Client: The target is the bacterial flagellar secretion chaperone FliS: MSDLYSGNAIQERYLETSVETAHPVQLIVMLYDGAVRFLQQGIEAIEARRIDDQNRCLVKTQNILAELMSSLNFEAGGEIAANLLKLYTYMYESLVQANLEDDADSAKKVLTMLDDLRDGWRQIAEQYGAEAARPQVREVSLHG

The starting antibody Fv, numbered sequentially along each chain, is: VH: QVQLQESGPGLVKPSETLSLTCTVSGFSIILYWLHWVRQAPGKGLEWLGVIDTWGDTDYNTPFTSRLTISVDTSKNQFSLKLSSVTAADTAVYYCARDNYNSPAHWGQGTLVTVSS VL: EIVLTQSPDFQSVTPKEKVTITCRASQSVLKYLHWYQQKPDQSPKLLIKHASTLQSGIPSRFSGSGSGTDFTLTINSLEAEDAATYYCQQSLSDLHTFGQGTKLEIK

Here is the predicted structure of the unmutated complex.
């Protein structure tokens, strides 16, 4: 599963449809940043056996994944949006299991996937969205 | 062509605030993590801190009370302020943009000497 | 805090020999371990990211290996321009850390 998500093919195809997502591409990059940081904090909490922090951070990561899923534009994105939904769903479910089993290694694998996808979105933002007006940041609720 | 350039006073008096600016070009400053790293003469690299795309910062533990990193997107700049400096803060200071959260594209560095 | 310990601190080496530098992390960093080269009076230069991915423009005599806690930078057939200080750095934690450095000199 993780080898199929190297990010190259999916990132390139989604690059071609980025301007048709529900969120400006800069906001997508910011959401990924939030997910990466909460997941890093969650991994640290798992290894330190801080269960309350572990649950809080992993759930916040899941909430960001849910926001990314809900913002997919299937009409414009077609197969690419469907593939991203599968990836986000896999990551979401992996974090649910990592939280239940206190499994830092599974959480770290999700971190790698998020990092690779974020790099792809940064390339989109530099190529197509960097010249756009600064995106209006909707109040994206991270209050889980 | 990603470029970063540090600027600021090369000499700072003890107890004052060291203030540096990094001016960037070739990338959108709001999309990346931005780092400050320093190197005392003859010593190794010391990570000072980072600011992310949300404007949230992480500072290395010894600096949490003295360090402020900030971004001015309208000027394509980010800044470092280190208060209450001593001779131990004499170093070459580098700014950097991340690749996978790690400093990857570095400025040339600027020497700051803390001396009376 | 994740502490990175490099070995050796200093090594004087003969050209064309193989050089191995190690980095040990106090806890697992997966593959979030990176290697930098810093020549005198220059900025650090990223050589290898994610333990083993050689960066563009870096000679193929450089390679990296390892995962988790034990990492190795290898220089096959050392050249004179490889005289430098080498650092490992981890980015798994929010609090990034560098190793203490390994200085290579040419005999």
């Amino acid at each position: 599963m993780s080898d199929l998500y190297s990010g190259n093919a999916i990132q390139e195809r989604y690059l071609e449809t980025s301007v048709e997502t529900a969120h400006p591409v800069q906001l997508i990059v910011m959401l990924y940043d939030g997910a990466v940081r909460f997941l890093q904090q969650g991994i640290e909490a798992i290894e330190a056996r801080r269960i309350d922090d572990q649950n809080r951070c992993l759930v916040k990561t899941q909430n960001i994944l849910a926001e990314l899923m809900s913002s997919l534009n299937f009409e414009a994105g077609g197969e690419i949006a469907a593939n991203l939904l599968k990836l986000y769903t896999y990551m979401y479910e992996s974090l649910v299991q990592a939280n239940l089993e206190d499994d830092a290694d599974s959480a770290k694998k999700v971190l790698t996937m998020l990092d690779d996808l974020r790099d792809g979105w940064r390339q989109i933002a530099e190529q197509y969205g960097a010249e756009a007006a600064r995106p209006q940041v909707r109040e994206v609720s991270l209050h889980g | 062509q990603v470029q970063l350039q540090e600027s600021g006073p090369g000499l700072v008096k003890p107890s004052e605030t060291l203030s540096l600016t990094c001016t960037v070009s070739g990338f959108s400053i709001i999309l990346y993590w931005l780092h400050w790293v320093r190197q005392a003469p003859g010593k190794g690299l010391e990570w000072l801190g980072v600011i992310d795309t949300w404007g949230d910062t992480d500072y290395n533990t010894p600096f949490t009370s003295r360090l402020t990193i900030s971004v001015d997107t309208s000027k394509n700049q980010f800044s470092l302020k280190l208060s209450s400096v001593t001779a131990a803060d004499t170093a070459v200071y580098y700014c950097a943009r991340d690749n996978y959260n790690s400093p990857a594209h570095w400025g040339q560095g600027t020497l700051v000497t803390v001396s009376s | 805090e994740i502490v990175l310990t490099q070995s050796p601190d200093f090594q004087s080496v003969t050209p064309k020999e193989k050089v191995t530098i190690t980095c040990r992390a106090s806890q697992s960093v997966l593959k979030y371990l990176h290697w930098y080269q810093q020549k005198p009076d220059q900025s650090p230069k990223l050589l290898i990211k994610h333990a083993s991915t050689l960066q563009s423009g870096i000679p193929s005599r450089f390679s990296g290996s390892g995962s988790g806690t034990d990492f190795t930078l290898t220089i096959n057939s050392l050249e004179a321009e490889d005289a430098a200080t080498y650092y490992c750095q981890q980015s798994l934690s929010d609090l990034h850390t560098f190793g203490q450095g390994t200085k290579l000199e040419i005999k």

Consultant: Every structure and binding effect discussed here is a computed prediction rather than a measurement.

Client: Would the first step, heavy-chain Y32I+N101D, likely compromise the binder's hold?

Consultant: Yes, severely, in the prediction. Heavy-chain Tyr32 originally rests against target Arg122, and heavy-chain Asn101 hydrogen-bonds to target Arg118. The variant has no reliable placement, so contacts cannot show which substitution is responsible. The starting design remains the incumbent.

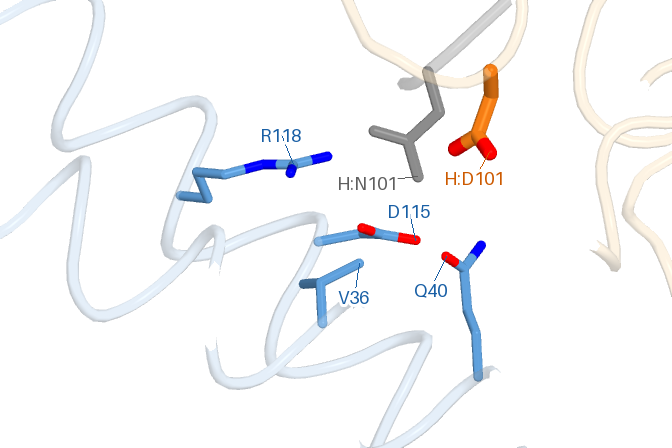
Heavy-chain N101D overlaid on the earlier pose, with the old side chain gray, the new one orange, and target Asp115 and Arg118 among the blue residues. Throughout, dashed lines are the polar contacts of just the one model drawn; the discussion ignores those that don't recur across predictions.

Client: Would light-chain L30G+D94T leave it binding any differently?

Consultant: Yes, more strongly by prediction, making this the incumbent. Gly30 gives up most of leucine's contact with target Lys108, which gains a hydrogen bond from light-chain Ser28. Thr94 settles against target Gln40, which aspartate only grazed. A flexible glycine and a neutral threonine may both improve the fit.

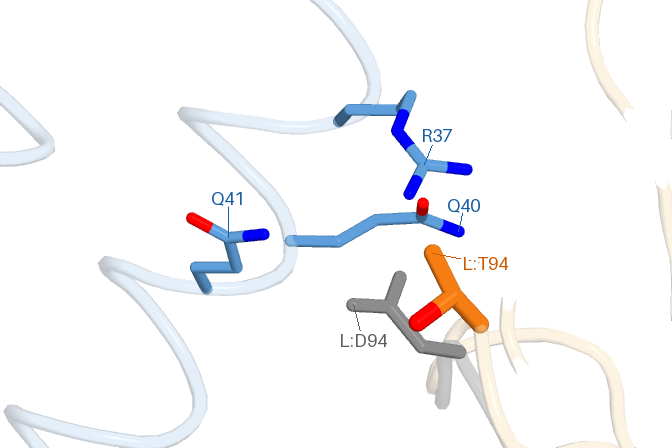
Light-chain D94T with target Arg37, Gln40 and Gln41.

Client: True or false: heavy-chain W33K+D58Y would boost affinity.

Consultant: False; predicted affinity falls sharply. Trp33 lies against target Asp33 and Arg37, hydrogen-bonding to the aspartate, whereas lysine brings positive charge near target Arg118. Tyr58 still contacts target Arg37, but a hydrogen bond replaces the salt bridge. Repulsion and lost charge pairing plausibly both contribute.

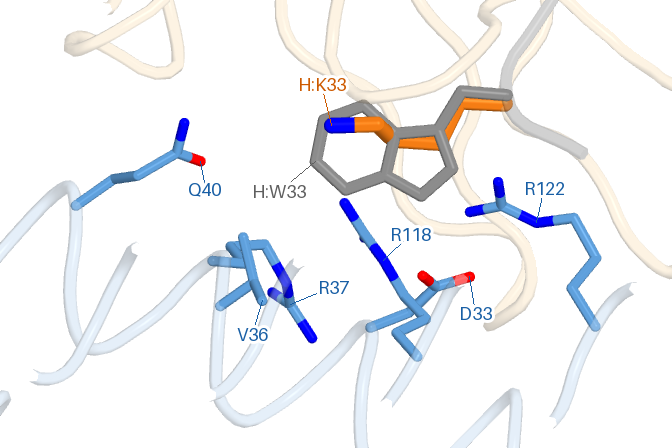
Heavy-chain W33K with target Asp33, Arg37 and Arg118.

Client: Does heavy-chain T53R + light-chain L92Q leave affinity intact?

Consultant: No, modelled affinity drops steeply. In the incumbent, heavy-chain Thr53 hydrogen-bonds to target Asp33, while light-chain Leu92 touches target Ile43 and Lys108 and bonds to Gln40 through its backbone. Arginine may be too bulky and glutamine too polar, but there is no trustworthy pose to check.

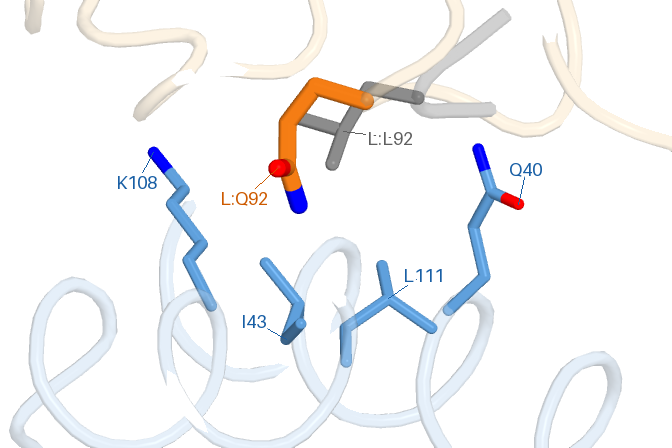
Light-chain L92Q with target Gln40, Ile43 and Lys108.

Client: Would heavy-chain L31D+D56Q likely compromise the hold?

Consultant: Yes, a large loss is expected, and the new contacts are uncertain. Leu31 nestles against target Gln26, Ala125 and Glu126, while Asp56 only skims target Arg37. Burdening leucine's packing site with a charge is a plausible cause.

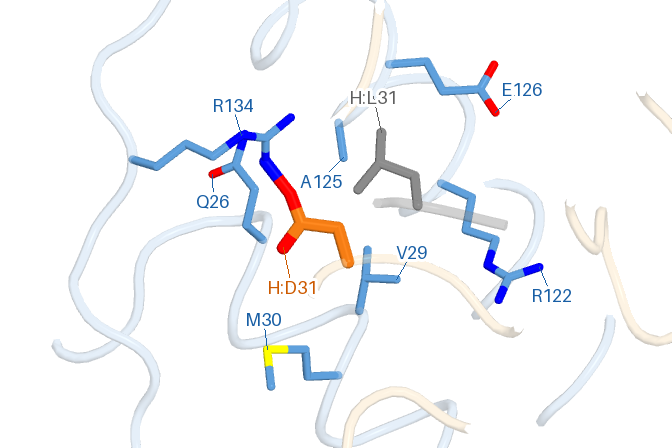
Heavy-chain L31D with target Gln26, Arg122, Ala125 and Glu126.

Client: Would heavy-chain L31R + light-chain L92M bind any differently from the incumbent?

Consultant: Yes, more weakly in the model, and the binder shifts. Heavy-chain Arg31 meets target Met30 instead of leucine's partners, and light-chain Met92 merely brushes target Gln40 and Leu111. Hydrogen bonds to target Glu126 disappear, although others form to Glu44. Both leucines may help seat the binder.

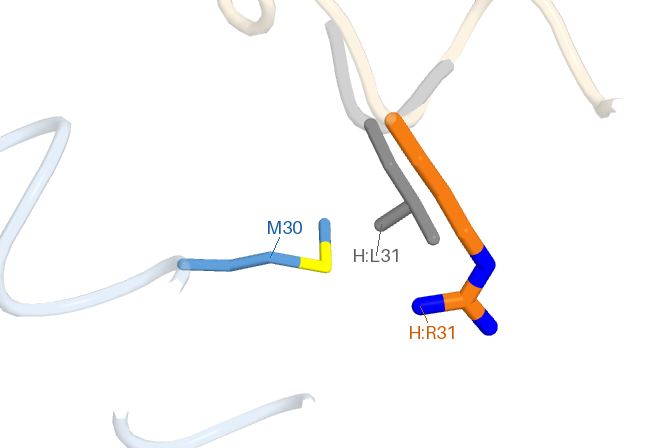
Heavy-chain L31R with target Met30, the old binder overlaid on the new pose.

Client: True or false: heavy-chain T53R+N99R would boost affinity.

Consultant: False; computed affinity goes far down, with no dependable pose. Asn99 has only a glancing contact with target Asp119, whereas Thr53 bonds to target Asp33. Both steps containing T53R fare badly, which casts suspicion on it without isolating it.

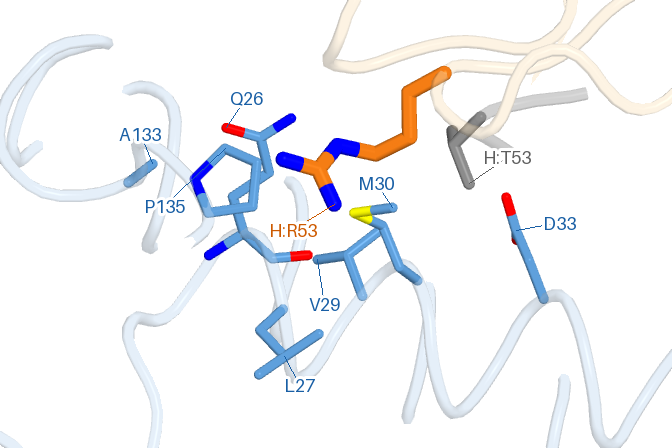
Heavy-chain T53R overlaid on the earlier pose, with target Val29, Met30 and Asp33.

Client: Does heavy-chain Y32R + light-chain T94Y leave affinity intact?

Consultant: No, predicted affinity plunges. Heavy-chain Tyr32 leans on target Arg122 and hydrogen-bonds to Glu126, while light-chain Thr94 meets target Gln40. The variant cannot be placed reliably, but setbacks with both isoleucine and arginine suggest that the heavy-chain tyrosine matters.

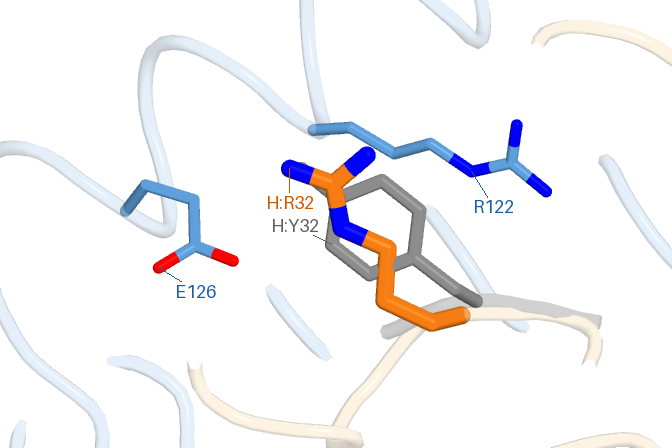
Heavy-chain Y32R overlaid on the earlier pose, with target Arg122 and Glu126.

Client: Would heavy-chain N99H + light-chain L92T likely compromise the hold?

Consultant: Yes, the modelled hold loosens. Histidine, like asparagine, hardly reaches target Asp119. Light-chain Thr92 loses leucine's contacts with target Ile43 and Lys108 and its backbone bond to Gln40, and light-chain Ser28 also releases Lys108. The light-chain substitution therefore looks the likelier cause.

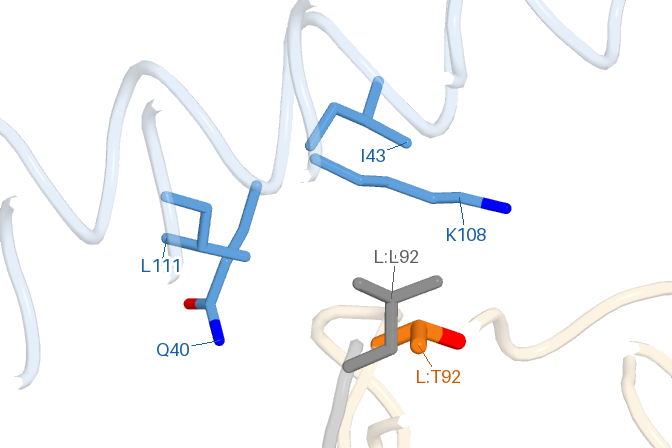
Light-chain L92T with target Gln40, Ile43 and Lys108.

Client: Would heavy-chain D56I+Y100T make any difference to binding?

Consultant: Yes, predicted binding strengthens, and both substitutions join the incumbent. Ile56 lies against target Arg37 and bonds to it through the backbone, where aspartate scarcely made contact. Arginine's long side chain offers packing surface as well as charge, which may explain the fit. Thr100 touches target Asp115 instead of tyrosine's Asp119, and heavy-chain Asn101 loses its bond to target Arg118. The gain belongs to the pair.

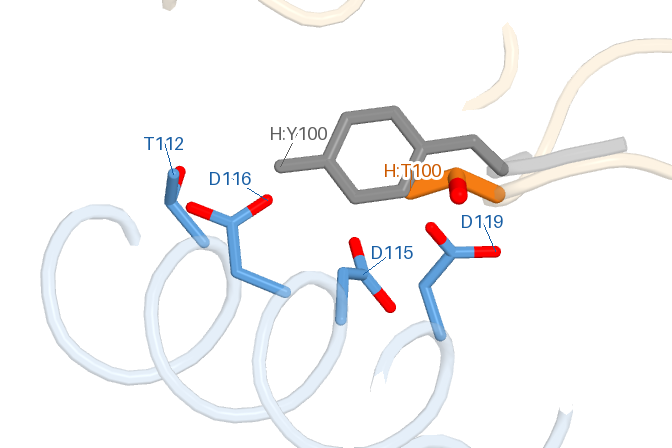
Heavy-chain Y100T with target Asp115, Asp116 and Asp119.

Client: True or false: heavy-chain F27R+W54I would boost affinity.

Consultant: False; expected affinity goes down. Either residue at position 27 only grazes target Glu126. Trp54, however, covers target Met30 and hydrogen-bonds to its backbone. Isoleucine lacks both the broad ring and its hydrogen-bond donor, and meets target Arg13 instead.

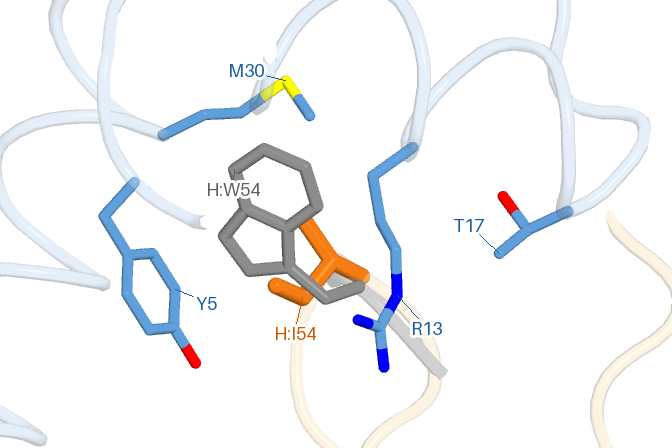
Heavy-chain W54I with target Arg13 and Met30, the old binder overlaid on the new pose.

Client: Does heavy-chain D52E+I56G leave affinity intact?

Consultant: No, computed affinity drops. Glu52 preserves the salt bridge to target Arg37, but Gly56 makes no lasting contact, and heavy-chain Trp54 lets go of target Met30. Losing isoleucine's packing may be the cost, or the longer glutamate may displace the loop.

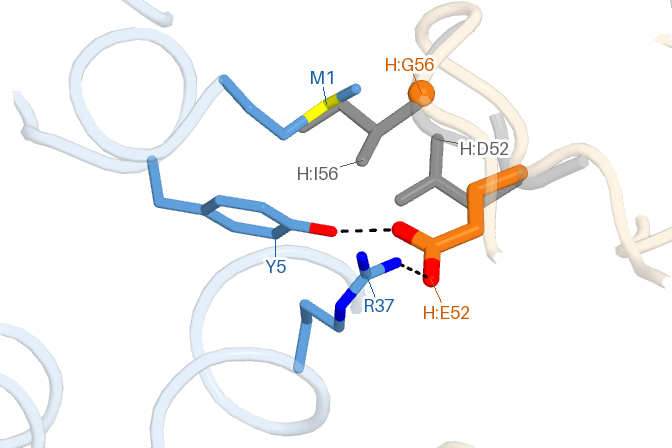
Heavy-chain D52E+I56G with target Met1, Tyr5 and Arg37, the old binder overlaid on the new pose.

Client: Would heavy-chain N99G+N101L likely compromise the hold?

Consultant: Unlikely; the hold is predicted to tighten, and this becomes the incumbent. Where Asn99 hardly engaged, Gly99 makes backbone hydrogen bonds to target Arg118 and Arg122, perhaps because glycine lets the loop approach more closely. Leu101 trades a hydrogen bond to target Asp115 for packing against it. Their contributions cannot be separated.

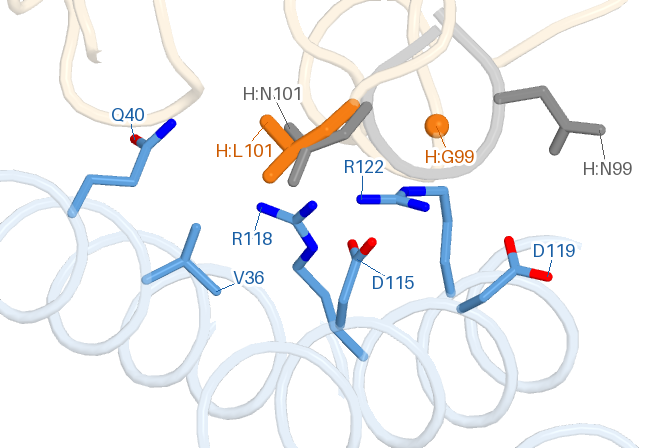
Heavy-chain N99G+N101L with target Asp115, Arg118 and Arg122.

Client: Would heavy-chain W54I + light-chain Y32F bind any differently?

Consultant: Yes, more weakly by prediction. Heavy-chain Ile54 touches target Met30 without tryptophan's hydrogen bond. Light-chain Phe32 keeps contact with target Leu111 but, lacking a hydroxyl, loses the bond to Asp115.

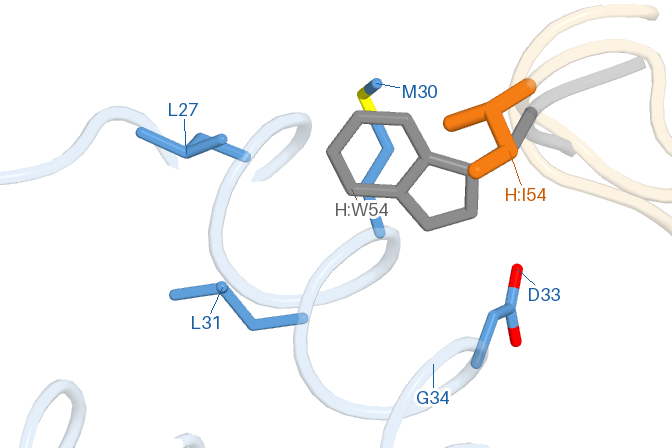
Heavy-chain W54I with target Leu27, Met30 and Asp33.

Client: True or false: heavy-chain S28N + light-chain Y32F would boost affinity.

Consultant: False; predicted affinity stays about level, and the incumbent stands. Heavy-chain Asn28 retains serine's backbone bond to target Glu126. Light-chain Phe32 again loses the bond to target Asp115, perhaps offset by heavy-chain Asp98 pairing with target Arg118 and Arg122. Y32F thus seems tolerable, pointing to W54I as the previous step's liability.

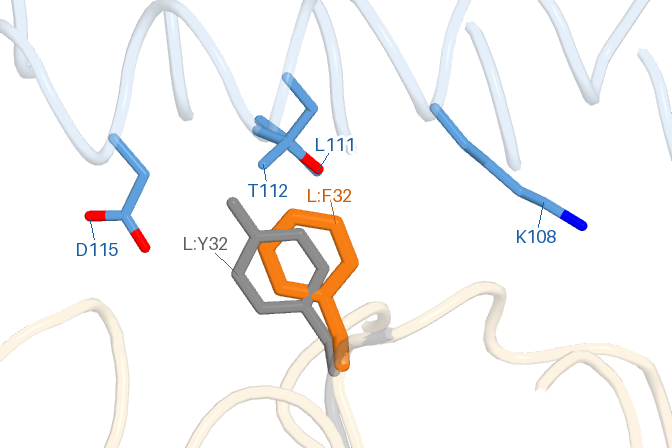
Light-chain Y32F with target Leu111, Thr112 and Asp115.

Client: Which design is best overall?

Consultant: The one carrying heavy-chain D56I+N99G+Y100T+N101L and light-chain L30G+D94T, predicted to bind far better than the start, with a confidently modelled interface: VH: QVQLQESGPGLVKPSETLSLTCTVSGFSIILYWLHWVRQAPGKGLEWLGVIDTWGITDYNTPFTSRLTISVDTSKNQFSLKLSSVTAADTAVYYCARDGTLSPAHWGQGTLVTVSS VL: EIVLTQSPDFQSVTPKEKVTITCRASQSVGKYLHWYQQKPDQSPKLLIKHASTLQSGIPSRFSGSGSGTDFTLTINSLEAEDAATYYCQQSLSTLHTFGQGTKLEIK

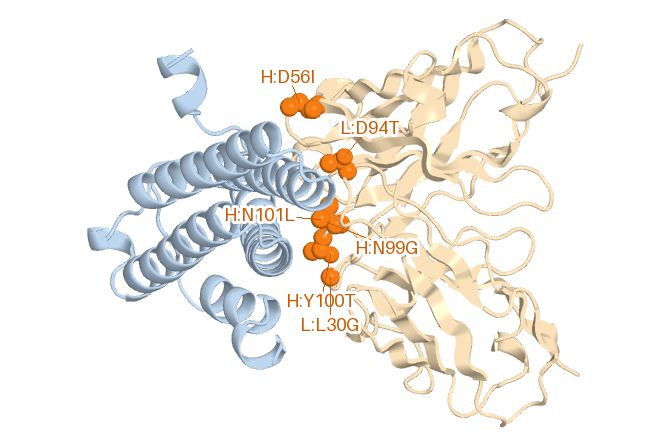
The final complex, with the target pale blue, the binder pale orange and side chains that differ from the start as orange spheres.

Client: What does this target want from a binder?

Consultant: Since substitutions come in pairs, single-position preferences are inferences. On the heavy chain, the predictions favor nonpolar Leu31 and aromatic Tyr32 near target Arg122 and Glu126. They favor Trp33 and compact Thr53 donating hydrogen bonds to target Asp33, and Trp54 on target Met30. Around target Arg37, they prefer acidic heavy-chain Asp52 and Asp58 alongside nonpolar Ile56. Heavy-chain Gly99 offers its backbone to target Arg118 and Arg122, while the neighboring Thr100 and Leu101 supply packing.

On the light chain, they favor glycine at 30, Leu92 against target Ile43 and Lys108, small neutral Thr94 at target Gln40, and an aromatic ring at 32 over target Leu111.

They disfavor charges at heavy-chain 31, 32, 33 and 53, replacing heavy-chain Trp54 with isoleucine, removing the side chain at heavy-chain 56, and giving up light-chain Leu92.